# Minibinder design against an HPr family phosphocarrier protein

Target, a bacterial HPr family phosphocarrier protein: MNTAKREVKVVNASGMHLRPAAAFVQTANKHKGCDIFVTRDGQRVNGKSIMGLVMLAAAKDTVLMIECNGEGANNALEELCLLIENKFGIDS

Starting binder: SSFSSGKKSAKQEKLEKKLDKLMDKLEKKMKEAFKLLMSVDEGDEEGRKELLKKFKELDKMFQEILKIMDELDN

This is the structural model for those sequences.
């Protein structure tokens, strides 16, 4: 079993709002063999849940810990961290 | 796609507009649900029932958004 985790900073102006959260979950769902979790200040949510991510209320400059457990964990982690670093594919 | 050089298809444009409308509607419904969440006391059984109904509706809308996003990737 593979386990991978990395801290990443939210860089888009609106933070982990509805559209960024949906993009994250869309990407996370491509990694079916992998459990994905996102933690903010000790609050850990399912990374495949839009509601969970929105409820984190992660604003710009918030540091999130992304945890991936299972098949393809390193690839999932890399792709999700790149998504966040590229502002969720949203230019704001 | 990274090498798209033409205009979007009519189907893709319709899906993007549908997604935008659904996202706007969902933002309003989330605001209403969170406002209710902040006003419901532990002993308010009617308020808790209404909140559960609103979260179930939100979950259905989340699933529709993901479906449209998957269609846009194809």
């Amino acid at each position: 079993m593979n386990t991978a985790k990395r801290e990443v900073k939210v860089v888009n102006a609106s933070g982990m709002h509805l559209r960024p959260a949906a993009a994250f979950v869309q990407t996370a769902n491509k990694h079916k063999g992998c459990d994905i979790f996102v933690t903010r200040d000790g609050q850990r949510v399912n990374g495949k849940s839009i509601m969970g991510l929105v409820m984190l209320a992660a604003a710009k400059d918030t540091v999130l810990m992304i945890e991936c457990n299972g098949e393809g964990a390193n690839n999932a982690l890399e792709e999700l961290c790149l998504l966040i670093e590229n502002k969720f594919g949203i230019d704001s | 796609s990274s090498f798209s050089s033409g205009k979007k298809s009519a189907k893709q444009e319709k899906l993007e507009k549908k997604l935008d409308k659904l996202m706007d509607k969902l933002e309003k419904k989330m605001k209403e649900a969170f406002k209710l969440l902040m006003s419901v006391d532990e002993g308010d059984e009617e308020g808790r029932k209404e909140l559960l109904k609103k979260f179930k509706e939100l979950d259905k809308m989340f699933q529709e958004i993901l479906k449209i996003m998957d269609e846009l990737d194809n």

All structures and binding outcomes here were computed, and none was measured.

## Phe62Asp and Met69Lys

Each mutant was built on and compared with the reference, the best design up to that point, which at first was the starting binder. Both changes here were in the binder's second helix, where Phe62 lay against target Ile50 and Met51. Binder Met69 touched target Ala22, Ala23 and Gln26, with a backbone hydrogen bond to Gln26.

The Phe62Asp/Met69Lys mutant probably bound far less strongly and was dropped. It could not be placed reliably on the target. Burying charges against largely nonpolar surface is costly, so either change could have been responsible.

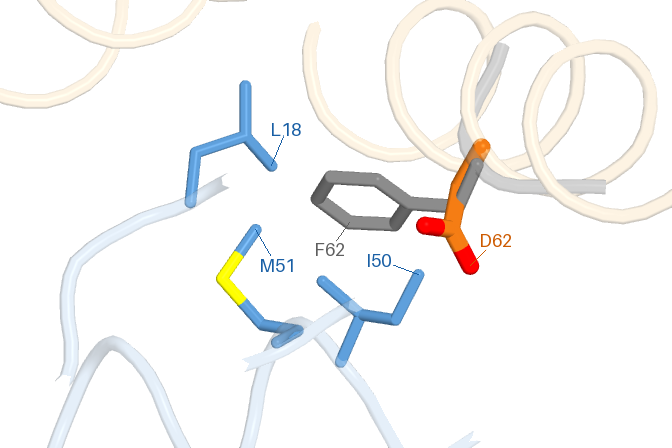
Phe62Asp, overlaid on the reference pose near target Leu18, Ile50 and Met51, with the old side chain gray, the new one orange and target residues blue. These views use one predicted model apiece and draw its polar contacts as dashes; a bond that most other predictions lack is treated as absent in the text.

## Glu27Gln and Met69His

Glu27, in the binder's first helix, rested on target Leu18, while binder Met69 covered target Ala22, Ala23 and Gln26.

This mutant was expected to bind much less tightly than the reference and was not kept. Its position on the target was uncertain. A rigid, polar histidine may have fitted the alanines poorly, although the lost glutamate charge could also have mattered.

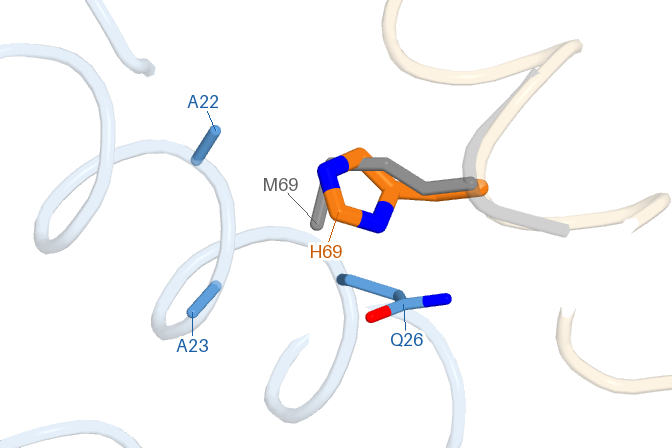
Met69His, overlaid on the reference pose beside target Ala22, Ala23 and Gln26.

## Phe34Thr and Asp73Ala

Binder Phe34, in the first helix, contacted target Met51 and Val54. Binder Asp73, at the end of the second, hydrogen-bonded to target Gln26.

With Phe34Thr and Asp73Ala installed, the design was predicted to be a far inferior binder and was discarded. No dependable complex emerged. Threonine offers much less nonpolar surface than phenylalanine, and alanine has no side-chain hydrogen bonding, so both ends of the interface may have suffered.

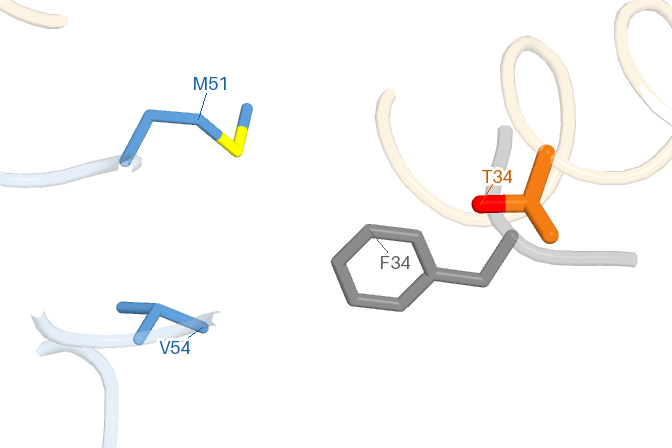
Phe34Thr with target Met51 and Val54.

## Phe62Trp and Met69Leu

These changes replaced the binder's ring on target Ile50 and Met51 and its methionine on target Ala22, Ala23 and Gln26.

When the pair was modeled, the complex was greatly destabilized, and the reference stood. The binding arrangement was unresolved. Both new residues are hydrophobic, which suggested that shape also counted: tryptophan is bulkier than phenylalanine, and leucine is shorter and less flexible than methionine.

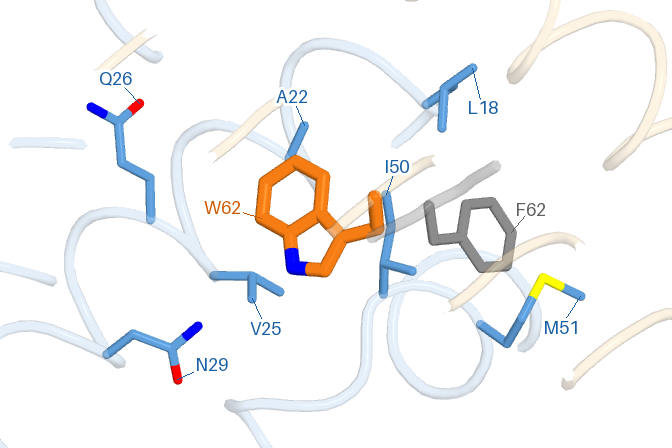
Phe62Trp among target residues including Ala22, Val25, Ile50 and Met51.

## Phe62Leu

This mutant changed only binder Phe62, the ring against target Ile50 and Met51.

Bearing Phe62Leu, the binder was predicted to bind less strongly and was set aside. Leucine still reached both target residues, and binder Met30 gained a contact with target Met51. The contacts alone did not explain the loss, but leucine may have filled the site less completely than the flat ring.

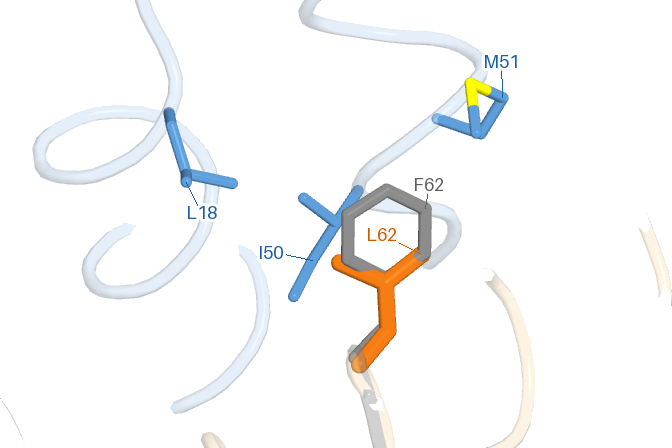
Phe62Leu with target Leu18, Ile50 and Met51.

## Leu58Phe and Met69Asn

Binder Leu58, in the second helix, only grazed target Met51. Binder Met69 sat farther along, over target Ala22, Ala23 and Gln26.

The Leu58Phe/Met69Asn mutant probably bound much more weakly and was rejected. It had no well-defined placement. Short, polar asparagine could have left the alanines uncovered, or the larger ring at 58 could have crowded the interface.

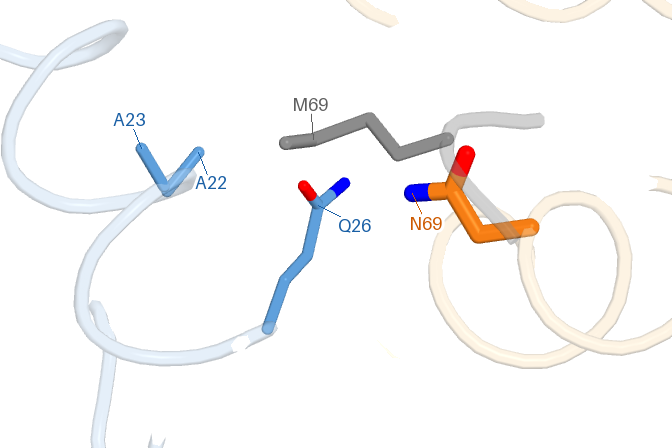
Met69Asn with target Ala22, Ala23 and Gln26.

## Glu27Leu and Met69Gln

Binder Glu27 touched target Leu18, and binder Met69 again supplied the contact with target Ala22, Ala23 and Gln26.

This mutant was expected to bind far less tightly, leaving the reference unchanged. Its pose could not be trusted. Glutamine approaches methionine in length but ends in a polar amide. Every Met69 replacement had fared badly, suggesting a need for a long, flexible, nonpolar chain, though each had come with a second change.

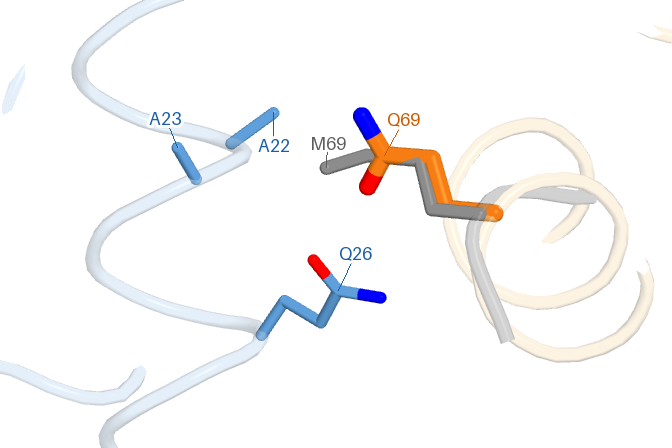
Met69Gln, overlaid on the reference pose beside target Ala22, Ala23 and Gln26.

## Phe55Leu

Binder Phe55, in the second helix, leaned on target Met51.

With Phe55Leu installed, the design was a poorer binder in the prediction and was not retained. Leucine made no lasting contact with the target, and binder Phe34 also lost touch with target Met51. Aromatic rings pair well with methionine, and leucine probably lacked the reach to substitute.

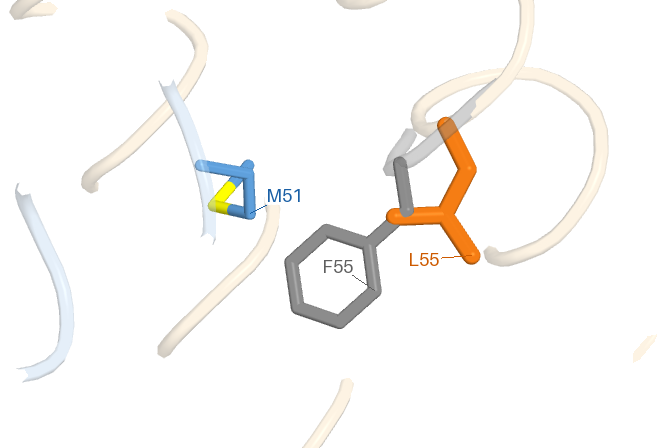
Phe55Leu with target Met51.

## Leu58Gly

This change removed the side chain of binder Leu58, which had only brushed target Met51.

When Leu58Gly was modeled, the complex was stabilized, and the mutant became the reference. Glycine made only faint contact with target Ile50 and Met51, but the binder shifted. Binder Leu26 gained target Ile50, binder Met30 gained target Met51, and binder Phe55 gained target Met55. In exchange, binder Phe34 and Phe62 left target Met51, and binder Leu66 left target Ile50.

Glycine usually makes a helix less stable. Here, removing the leucine probably made enough room for a better fit around target Ile50 and Met51 to outweigh that cost.

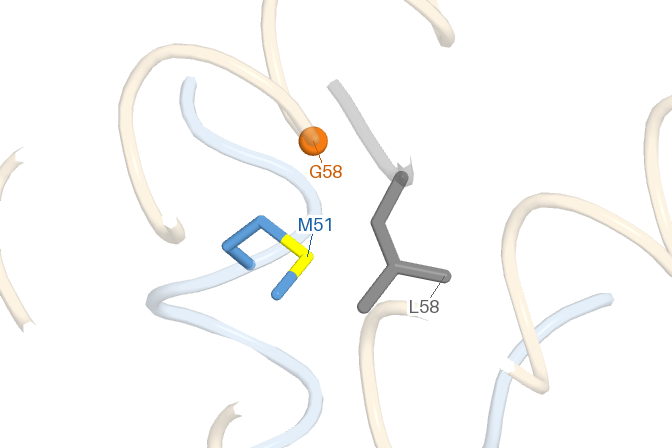
Leu58Gly with target Met51.

## Phe62Trp

In the new reference, binder Phe62 nestled among target Ala22, Val25 and Ile50.

Bearing Phe62Trp alone, the binder was predicted to bind far less strongly and was dropped. No credible pose was found. Together with the leucine and aspartate mutants, this suggested a nonpolar site sized for phenylalanine, with little room for a larger ring.

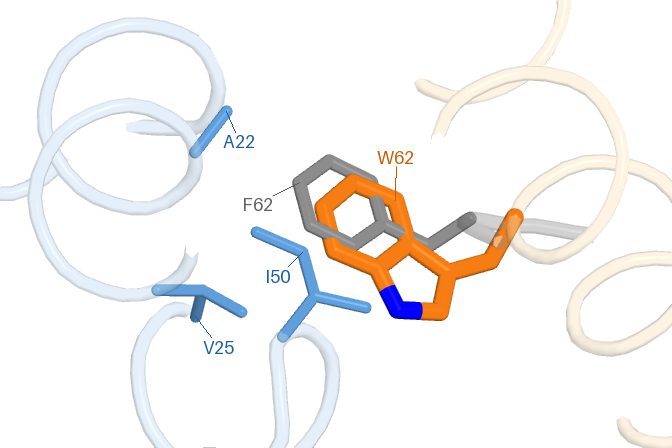
Phe62Trp with target Ala22, Val25 and Ile50.

## Leu66Asn and Asp73Ser

In the binder's second helix, Leu66 lay against target Val25 and Gln26, and Asp73 hydrogen-bonded to the same glutamine.

The Leu66Asn/Asp73Ser mutant probably bound far less strongly and was discarded. Asparagine only skimmed target Gln26 and Asn29, and serine had no persistent contact. Binder Asp70 also lost its hydrogen bond to target Gln26. Nonpolar cover and polar bonding around that glutamine were lost together, so neither change could be singled out.

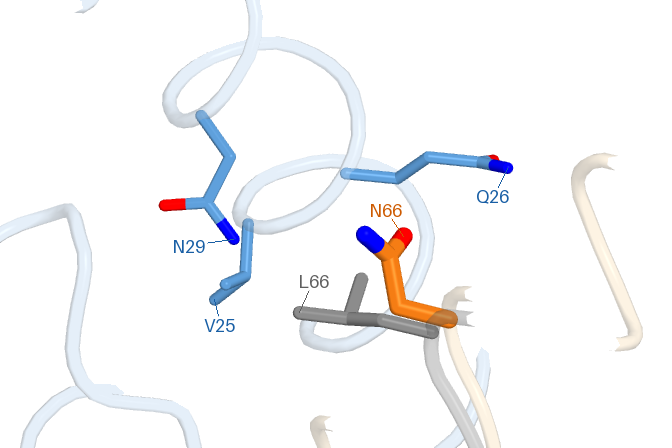
Leu66Asn with target Val25, Gln26 and Asn29.

## Asp59Phe

Binder Asp59, in the second helix, touched target Ser49 and Met51. It hydrogen-bonded to Ser49 and to the backbone of target Ile50 and Met51.

The Asp59Phe mutant was expected to bind much less tightly and was not kept. Its placement was unreliable. The aspartate probably capped exposed backbone NH groups at the start of a target helix, which a bulky ring cannot do.

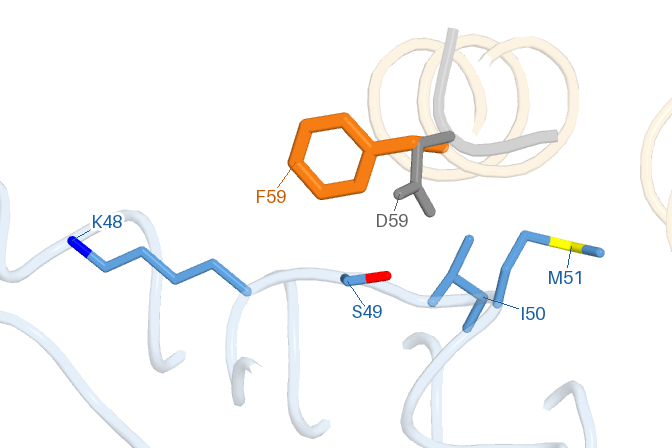
Asp59Phe, overlaid on the reference pose beside target Lys48, Ser49, Ile50 and Met51.

## Asp59Ile

This change put a branched nonpolar residue in place of the binder aspartate bonded to target Ser49 and the Ile50 and Met51 backbone.

With Asp59Ile installed, the design was predicted to be an inferior binder, and the reference stayed. Isoleucine did not engage the target consistently. Binder Leu26 also lost target Ile50, and binder Phe55 lost target Met55. Isoleucine was less damaging than phenylalanine, perhaps because it is smaller, but neither could replace the hydrogen bonds.

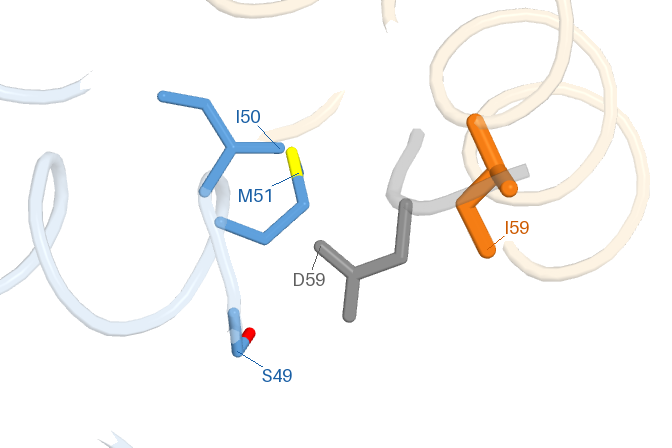
Asp59Ile with target Ser49, Ile50 and Met51.

## Met23Phe and Met30Val

In the binder's first helix, Met23 touched target Leu18 and Arg19, and Met30 touched target Leu18, Met51 and Val54.

When Met23Phe and Met30Val were modeled, the complex was stabilized, and both were carried into the new reference. Binder Phe23 kept the old contacts and added target Ala22. Binder Val30 gave up target Leu18 but held Met51 and Val54. The broader ring and the compact valine may have fitted this nonpolar surface more closely, though neither was tested alone.

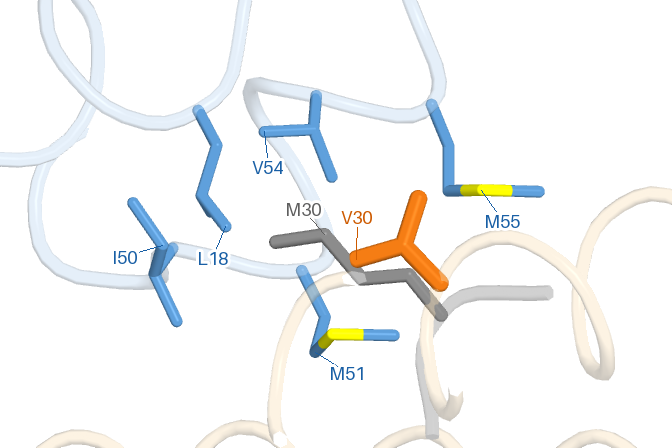
Met30Val with target Leu18, Ile50, Met51, Val54 and Met55.

## Lys29His and Leu37Arg

Also in the first helix, binder Lys29 made only a glancing contact with target Met51, and binder Leu37 had no regular partner on the target.

Bearing Lys29His and Leu37Arg, the binder was predicted to bind more strongly and became the reference. Binder His29 settled against target Met51. Binder Arg37 lay along target Met55 and hydrogen-bonded to its backbone. Histidine offers methionine a flat face, and arginine can reach a backbone carbonyl while its stem makes nonpolar contact, so either or both may have helped.

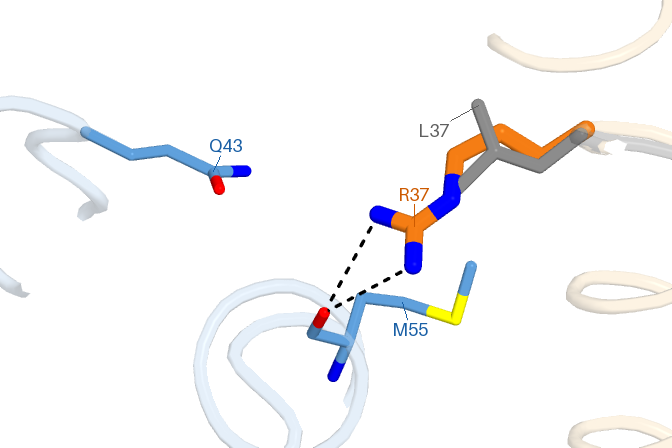
Leu37Arg with target Gln43 and Met55.

## Leu26Ile and Asp73His

Binder Leu26, in the first helix, rested on target Leu18, and binder Asp73 hydrogen-bonded to target Gln26.

The Leu26Ile/Asp73His mutant probably bound far less strongly and was rejected. Isoleucine kept the contact with target Leu18, but histidine only just reached target Gln26, and binder Phe34 lost target Ala57. The missing hydrogen bond was a plausible cause, consistent with the alanine and serine mutants at 73. All had a second change, however, and isoleucine's different branching could have contributed here.

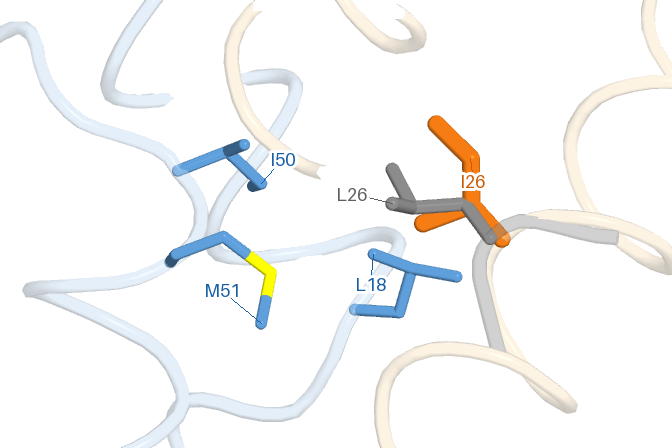
Leu26Ile with target Leu18, Ile50 and Met51.

## The final design

The best design carried Met23Phe, Lys29His, Met30Val, Leu37Arg and Leu58Gly. It was predicted to bind far better than the starting binder, with a confidently modeled interface.

Final binder: SSFSSGKKSAKQEKLEKKLDKLFDKLEKHVKEAFKLRMSVDEGDEEGRKELLKKFKEGDKMFQEILKIMDELDN

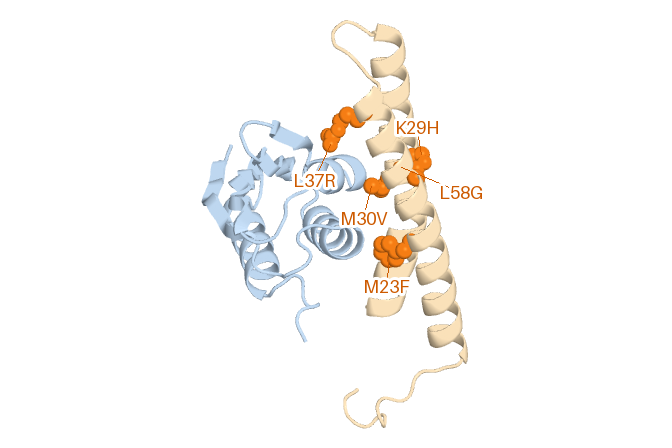
The final complex, with the target pale blue, the binder pale orange and side chains that differ from the start as orange spheres.

## What the target wanted from a binder

The predictions favored closely fitted nonpolar contacts. The clearest cases were binder Phe62, against target Ala22, Val25 and Ile50, and binder Phe55, against target Met51 and Met55. Leucine was worse at both positions, and tryptophan was far worse at 62. At binder position 58, glycine was preferred to leucine, apparently because it left room.

The best-supported polar anchor was binder Asp59, bonded to target Ser49 and the adjoining backbone, where both hydrophobic replacements weakened predicted binding. Binder Asp20 formed a salt bridge with target Arg19 but was never varied.

Paired changes gave less certain guidance. Around target Gln26, the predictions favored keeping nonpolar binder Leu66 and Met69 alongside the hydrogen bonds from binder Asp70 and Asp73. On the binder's first helix, they favored Phe23 and Leu26 over target Leu18, His29 and Val30 against target Met51, and Phe34 and Arg37 against target Met55.

The changes to avoid, on these predictions, were resizing binder Phe62, shrinking binder Phe55 and making position 59 nonpolar. More tentatively, so were putting polar or charged groups at binder positions 62, 66 or 69 and removing the hydrogen bonds to target Gln26.